The target is a helix-turn-helix transcriptional regulator from Amycolatopsis.

Target sequence: MPGEPDIATVAQAIGEPARAAMLLQLMDGGEHTARALAAVAGIAPSTASSHLRRLGEADLIEVTDAGRQRLHRLAGPAVAQLVEALAALAPPRLPDRFQPDPPAGPLLRARVCYGHLAGQLGVDLAVVLREDGVVGDLAPGETSVVRTFDHPVLAALGIGELPGAGPAVRACLDWSHGTVHLAGALGTALLTALLGAGWLRRRPRGRALRITETGRRRLGELGVG

Starting minibinder: MSLEEMLRENGERAVRLQWRKYKKAYLRKYGDSEEVRVRLRKDFLRYMGIDEDDEDEVFRFLR

Co-folded model of the target and the binder:
Amino acid sequence: MPGEPDIATVAQAIGEPARAAMLLQLMDGGEHTARALAAVAGIAPSTASSHLRRLGEADLIEVTDAGRQRLHRLAGPAVAQLVEALAALAPPRLPDRFQPDPPAGPLLRARVCYGHLAGQLGVDLAVVLREDGVVGDLAPGETSVVRTFDHPVLAALGIGELPGAGPAVRACLDWSHGTVHLAGALGTALLTALLGAGWLRRRPRGRALRITETGRRRLGELGVG
Amino acid sequence: MSLEEMLRENGERAVRLQWRKYKKAYLRKYGDSEEVRVRLRKDFLRYMGIDEDDEDEVFRFLR
């Protein structure tokens, strides 16, 4: 197709099971060594290094030297949006008779979507803030401003303003719920504040988040969840 | 986890959406027979992390 972008090259880079697993781990927004990503993908470290080189060549990840280690992260929010869209289209992983997967529940409850909160908690926050007039009605991909910072959730999390880069609010399609969670500067501020307040905690592996006992109590008091 | 806990923690929408997607993919892969549908119910509970003792309650909810 003359003049059209070469989407086949990107799709081929993603279409290998180990590389897909690595990209899904990197949706936690963090930086990881080749050894850590190898463990996630269930492959040898040398094989992981080869796959990571291929992802880098496709501009899907970035690599940073951190002293003795090389750290890998998603190249940016466009890659994160691509992975989330693929997840929305993808079938669930089915049992291969003798290879049971861990349950999906923790991902459904709360997870990192690159730089913002997804899952039931993310959807609940989007609903509360929309119903209370903080953000507008948004279809997936739409952006808007924050209409007011005068809201108990924002106050409890210390959010009174947003950094000026990018859209204040963007609606992100949530693959687990078929509706939207909040991205953009507000989405990032919410996730950062929830982690900083100790209401959420990262897990050692994957992008599911644990809602702490403090988080459950405080969010419950705020009518979230 | 019980169905009640699953709904409280993950929402009714997510459970229904996951069932719809799981059932479609499962029947496409294994065919649609009574034997497959019996396995499908148990495998879905395992996939979601819902107690197998709640099977009848779950599938009444999902009707």
């Amino acid at each position: 197709m003359p003049g059209e972008p070469d989407i086949a090259t990107v799709a081929q880079a993603i279409g290998e099971p180990a590389r897909a697993a690595m990209l899904l781990q990197l949706m936690d927004g963090g930086e990881h060594t080749a050894r850590a990503l190898a463990a996630v993908a269930g492959i040898a470290p040398s094989t992981a290094s080869s796959h990571l080189r291929r992802l880098g060549e496709a501009d899907l990840i970035e690599v940073t030297d951190a002293g003795r280690q090389r750290l890998h992260r998603l190249a940016g929010p466009a890659v994160a949006q691509l992975v989330e869209a693929l997840a929305a289209l993808a079938p669930p992983r089915l049992p291969d008779r003798f290879q049971p997967d861990p349950p999906a529940g923790p991902l459904l409850r709360a997870r990192v979507c690159y730089g913002h909160l997804a899952g039931q908690l993310g959807v609940d926050l989007a609903v509360v803030l929309r119903e209370d007039g903080v953000v507008g009605d948004l279809a997936p991909g739409e952006t808007s401003v924050v209409r007011t910072f005068d809201h108990p959730v924002l106050a409890a999390l210390g959010i009174g303003e947003l950094p000026g880069a990018g859209p204040a609010v963007r609606a992100c399609l949530d693959w687990s719920h078929g509706t939207v969670h909040l991205a953009g500067a507000l989405g990032t501020a919410l996730l950062t504040a929830l982690l900083g307040a100790g209401w959420l905690r990262r897990r050692p592996r994957g992008r599911a988040l644990r809602i702490t006992e403090t988080g459950r109590r405080r969010l419950g008091e705020l009518g979230v969840g | 986890m019980s169905l009640e806990e699953m709904l409280r923690e993950n929402g009714e929408r997510a459970v229904r959406l996951q069932w719809r997607k799981y059932k479609k993919a499962y029947l496409r892969k294994y065919g649609d027979s009574e034997e497959v549908r019996v396995r499908l119910r148990k495998d879905f509970l395992r996939y979601m992390g819902i107690d197998e003792d709640d099977e009848d309650e779950v599938f009444r909810f999902l009707r």

All structures and outcomes here are computed, from predicted complexes assessed at their interface, and none is measured.

## M48→L

Binder residue M48, on helix 3, rests against the target's L108. The leucine variant scores above the starting design and becomes the parent, the design that further substitutions build on. L48 only grazes target P103, G105 and L108, so tighter packing does not explain the gain. Leucine's lower flexibility may help.

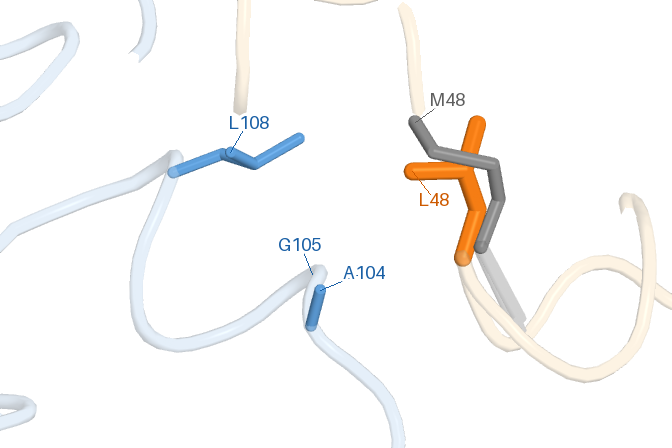
M48→L beside target A104, G105 and L108, with the old side chain gray, the new one orange and the target's residues blue. Dashes in these pictures mark polar contacts in a single prediction; a bond that most other predictions lack is treated as absent in the text.

## R13→E/Y47→L/G49→L

R13, on helix 2, lies against target H177. Y47 packs against target P92 and A104 and shares a backbone hydrogen bond with A104, while G49, in a loop, skims target P103.

The combination is predicted to be highly damaging, and no reliable complex emerges. A reversed charge, a lost aromatic ring and a stiffer loop are all plausible causes.

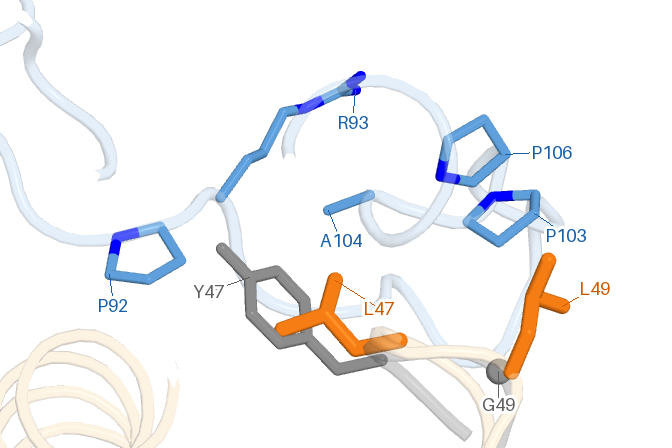
Y47→L and G49→L near target P92, P103 and A104.

## M6→E/N10→M/V15→L

M6 and V15 have no consistent partner. N10, on helix 1, touches target L108 and R109 and hydrogen-bonds to R109's backbone, while its own backbone bonds to target H177.

This variant scores far above the parent and replaces it. E6 forms a salt bridge with R109, M10 packs against target G105, L108 and R109 while keeping the H177 bond, and L15 brushes L108. Binder M1 also reaches target R216, although G11 loses a hydrogen bond to target Q120. Pairing arginine's charge and covering the nonpolar surface beside it could both contribute.

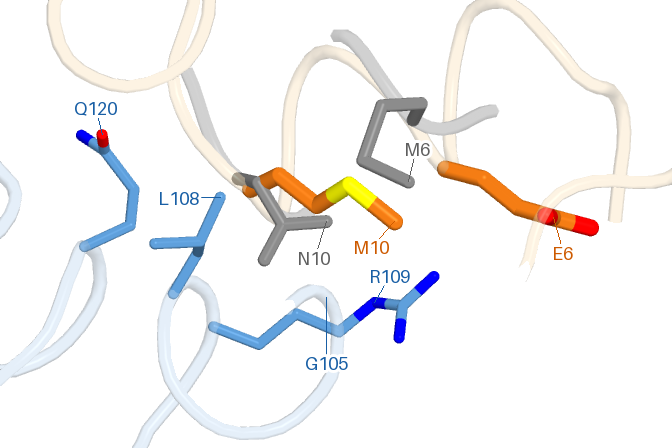
N10→M and M6→E with target G105, L108 and R109.

## A14→K/Y47→K/L48→F

A14 sits against target H177 and Y47 against target P92 and A104. In the current parent, L48 makes a backbone hydrogen bond with target G105.

These substitutions are expected to hurt badly, and the binder's placement becomes uncertain. Lysine may crowd the alanine's site or poorly replace a ring lying on proline, and phenylalanine adds bulk of its own.

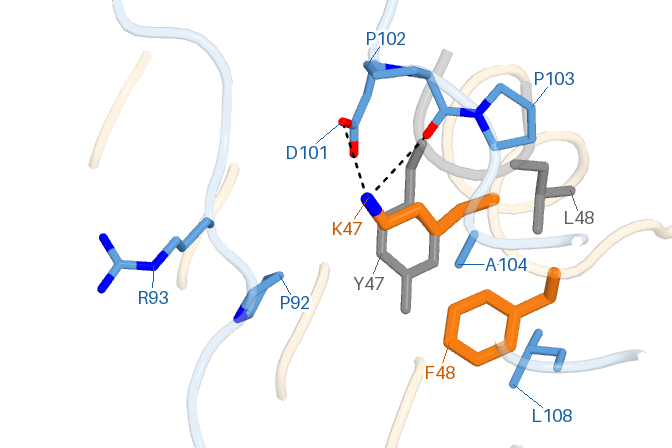
Y47→K and L48→F near target P92, A104 and L108.

## E6→D/R13→Y/Y47→V

E6 pairs with target R109, R13 now hydrogen-bonds to the backbone of target H177 and G178, and Y47 covers target P92 and A104.

The variant scores far below the parent. D6 keeps the salt bridge, but Y13 merely leans on H177, and V47 retains only the backbone bond to A104. Binder K21 also loses touch with target A90 and P92. The missing hydrogen bonds and ring packing seem likelier causes than the shorter acid.

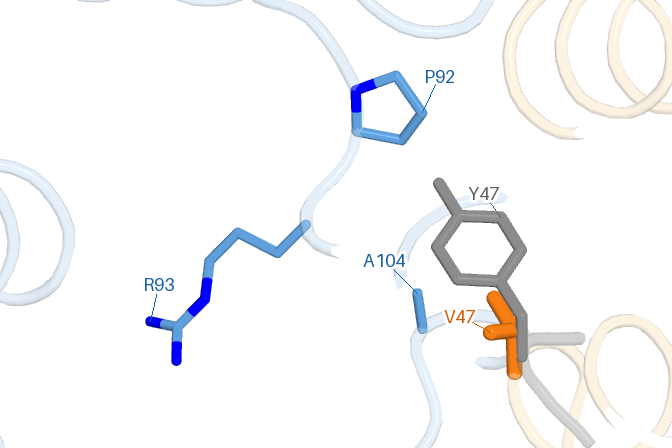
Y47→V beside target P92, R93 and A104.

## E9→R/M10→E/L17→F

E9 forms salt bridges with target R109 and R216. M10 covers target G105, L108 and R109, and L17 lies on target H177.

Binding is predicted to weaken sharply, and the binder shifts. R9 finds no lasting partner, E10 moves to target V123 and V127, and F17 spreads across target S176 to G178. Binder E6 leaves R109 and ends up near the like-charged target E131. Helix 1 probably loses its footing through a positive charge facing arginines and an acid in a nonpolar spot.

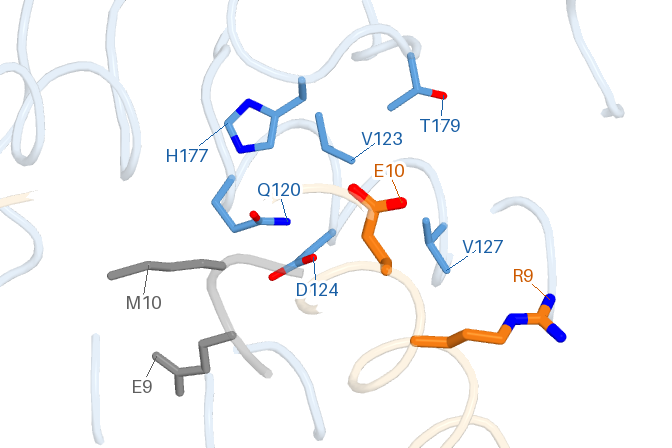
M10→E and E9→R near target V123, V127 and H177, with the old binder laid onto the new pose.

## L17→F/K29→L/L48→S

L17 contacts target H177, K29 packs against target L94, and L48's backbone bonds to target G105.

The result falls far below the parent, with no dependable binding arrangement to inspect. F17 appears in both this variant and the previous one, which makes a bulky ring beside H177 a suspect, though it is never tested alone.

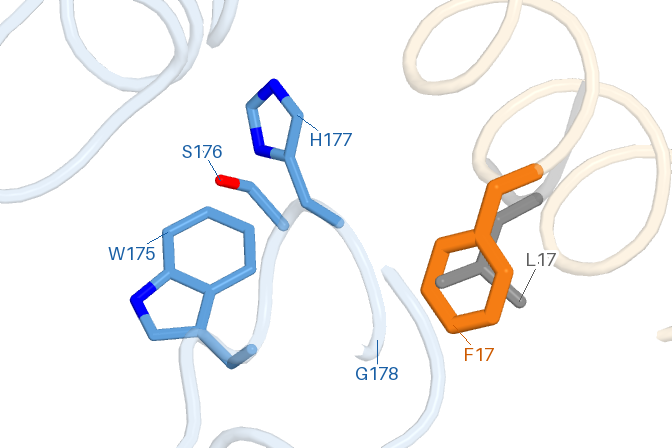
L17→F beside target W175, S176, H177 and G178.

## E9→S/M10→L/L48→K

E9 pairs with target R109 and R216, M10 lies across target G105, L108 and R109, and L48 hydrogen-bonds to G105 through its backbone.

This set is expected to hurt considerably. The binder moves: S9 has no stable contact, L10 settles on target V123 and T179, K48 makes only glancing contacts, and the E6 salt bridge disappears. Serine adds no repulsion, so simply losing the acid may matter, though branched leucine may also fit worse than flexible methionine.

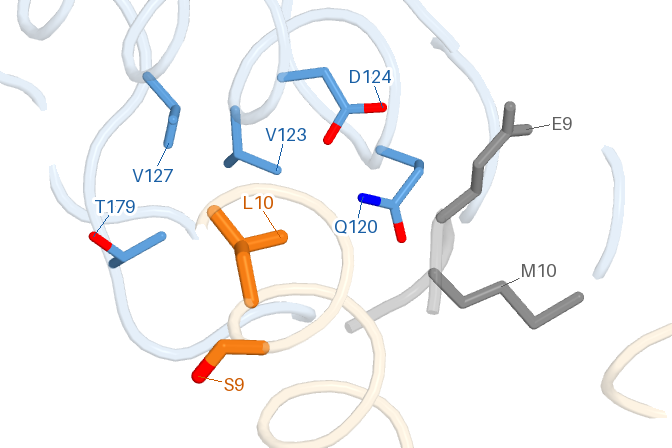
M10→L and E9→S near target V123 and T179, with the old binder laid onto the new pose.

## G11→A/R46→M/Y47→W

G11, in the turn after helix 1, lightly touches target Q120 and H177. R46 grazes target P103, and Y47 packs against target P92 and A104.

The predicted effect is severely damaging. W47 keeps tyrosine's contacts and adds a backbone bond to target G105, while A11 and M46 remain peripheral. Yet the binder shifts, and E6 and E9 lose contacts with target R109. The turn may need glycine's freedom, or the larger ring may reposition the binder.

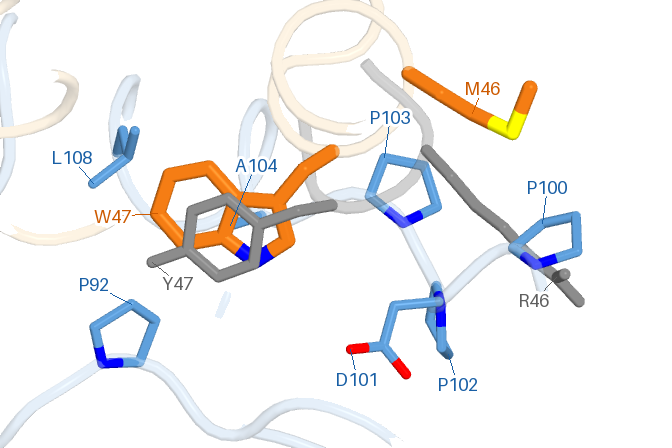
Y47→W and R46→M near target P92, P103 and A104.

## E9→R/L15→F/D43→E

E9 bridges target R109 and R216, L15 brushes target L108, and D43 rests on target P95.

The variant scores well below the parent, a large drop. R9 still touches both arginines, but now brings positive charge close to R216. F15 has no regular contact, and E43 and binder Y26 both loosen from P95. Trading attraction for repulsion is a likely contributor, consistent with the other variants that remove E9.

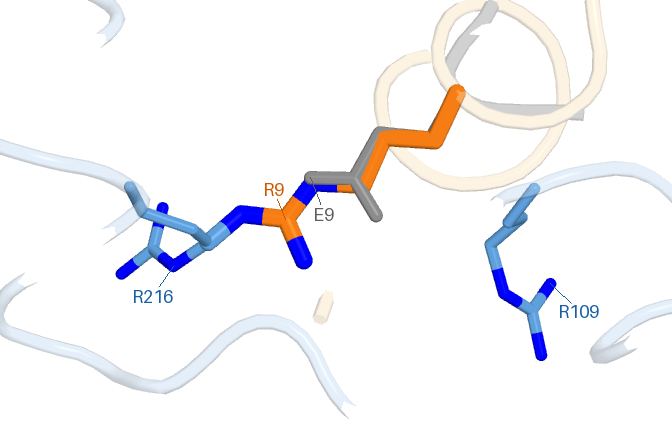
E9→R with target R109 and R216.

## A14→G/R20→E/Y22→F

On helix 2, A14 touches target H177, R20 has no steady partner, and Y22 lies on target P92 and L94.

Together the substitutions are predicted to be advantageous, and this variant becomes the parent. F22 extends the packing to target P95, G14 sits lightly against target L108, S176 and H177, and E20 stays out of contact. Binder R46 gains P95, while A25 and Y26 give up packing on L94 and P95, respectively. A more nonpolar ring, extra room near H177 or a charge better suited to the nearby arginines could each help.

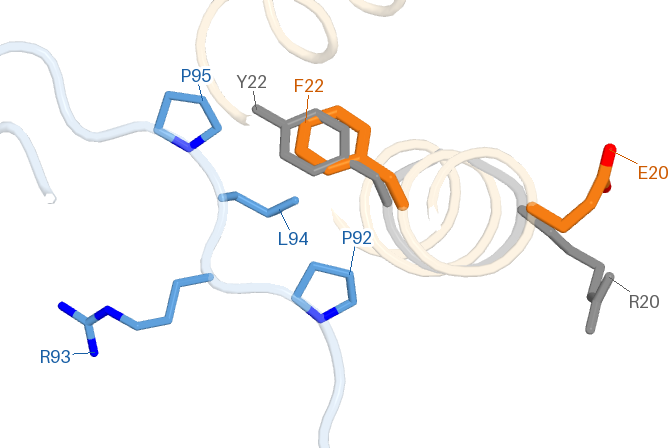
Y22→F and R20→E, shown with target P92, L94 and P95.

## E6→P

E6 forms a salt bridge with target R109. Proline here is predicted to weaken binding. P6 hardly reaches R109, and binder M1 loses target R216. This single substitution supports a role for E6, but proline also disrupts helices, so the cost may reflect shape as well as charge.

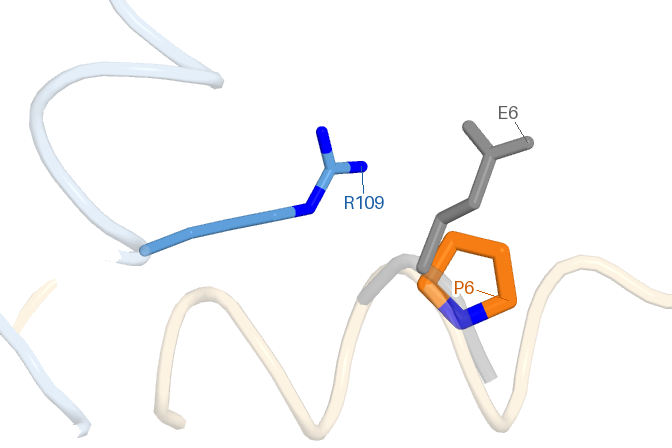
E6→P beside target R109.

## L15→D/L17→I/A25→I

L15 skims target L108, L17 packs against target H177, and A25 lightly touches target P91, P92 and L94.

The variant lands far below the parent. I17 keeps H177 and I25 packs against P91 and L94, but D15 has no stable partner, and helix 1 trades contacts at target R109 and R216 for V127, V128 and E131. Aspartate and isoleucine both favor helices less than the residues they replace, so a disturbed helix 2 might displace its neighbor.

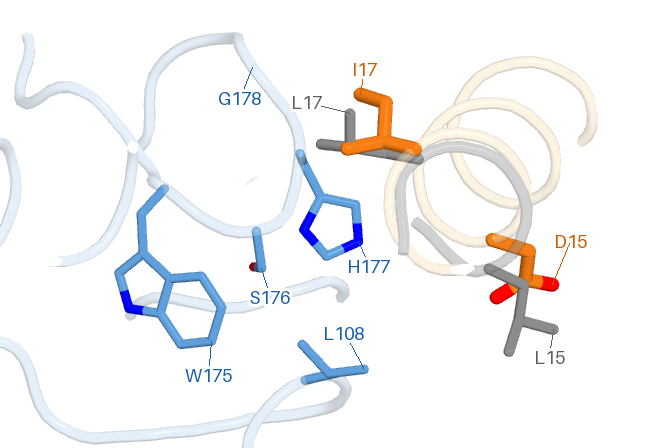
L17→I and L15→D near target L108, S176 and H177.

## F22→L

F22 spans target P92, L94 and P95. Leucine is predicted to be tolerated, scoring about level with the parent, which stays in place. L22 packs only against P92. The ring's wider reach therefore looks dispensable, a reason not to credit the earlier gain to F22's contact with P95.

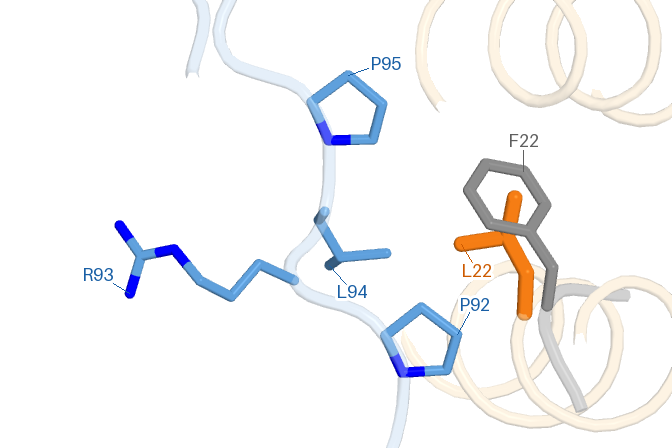
F22→L beside target P92, L94 and P95.

## L15→N/F22→I/R39→A

L15 grazes target L108, F22 covers target P92, L94 and P95, and R39 lies near the like-charged target R97.

This combination is predicted to weaken binding greatly and yields no trustworthy complex. Any relief from removing R39's charge is hidden. Since leucine suffices at 22, losing the ring is an unlikely explanation by itself. Isoleucine's branching or a polar residue at 15 may upset the binder's own packing.

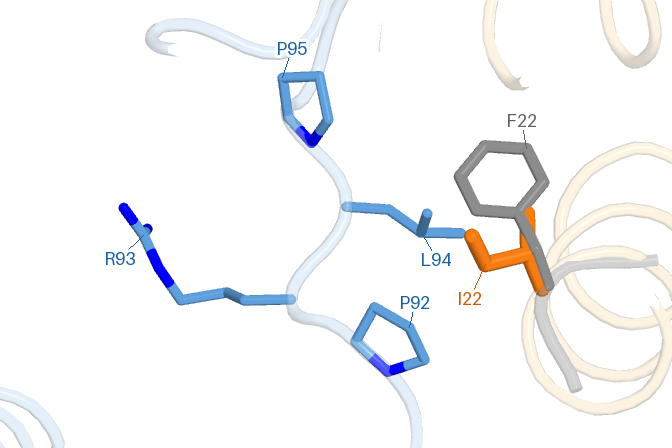
F22→I with target P92, L94 and P95.

## What the target wants

The best design carries M6→E/N10→M/A14→G/V15→L/R20→E/Y22→F/M48→L. It scores far above the start, and its interface is predicted with confidence.

Final sequence: MSLEEELREMGERGLRLQWEKFKKAYLRKYGDSEEVRVRLRKDFLRYLGIDEDDEDEVFRFLR

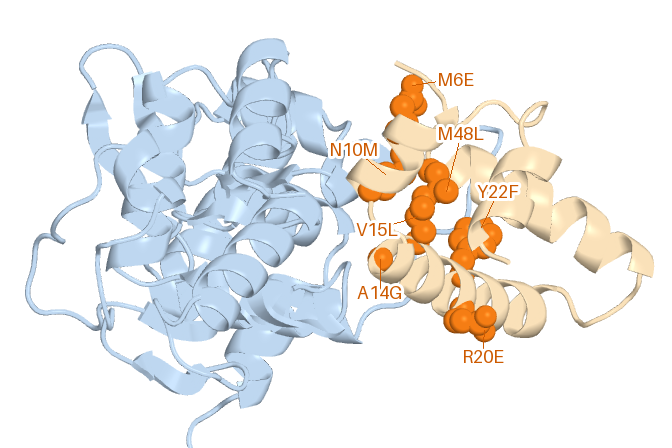
The whole final complex, with the target pale blue, the binder pale orange and side chains that differ from the start as orange spheres.

On helix 1, the predictions favor acids at binder positions 6 and 9, facing target R109 and, for E9, R216. Methionine at 10 covers the adjacent G105 and L108. Around target H177, they favor arginine at 13 for backbone hydrogen bonds, a tiny residue at 14 and leucine at 17.

The target's proline-rich loop, from P91 to P95, is best met by nonpolar surface: phenylalanine or leucine at binder position 22, supported by Y26 and K29, with K21 hydrogen-bonding to the backbone of target A88 and A90. On helix 3, tyrosine at 47 and leucine at 48 are preferred, and their backbones bond to target A104 and G105.

The predictions argue against proline at binder position 6, positive charge at 9, polar residues at 15 and replacing Y47. Only the proline is tested alone, so the other warnings are inferences from combined substitutions.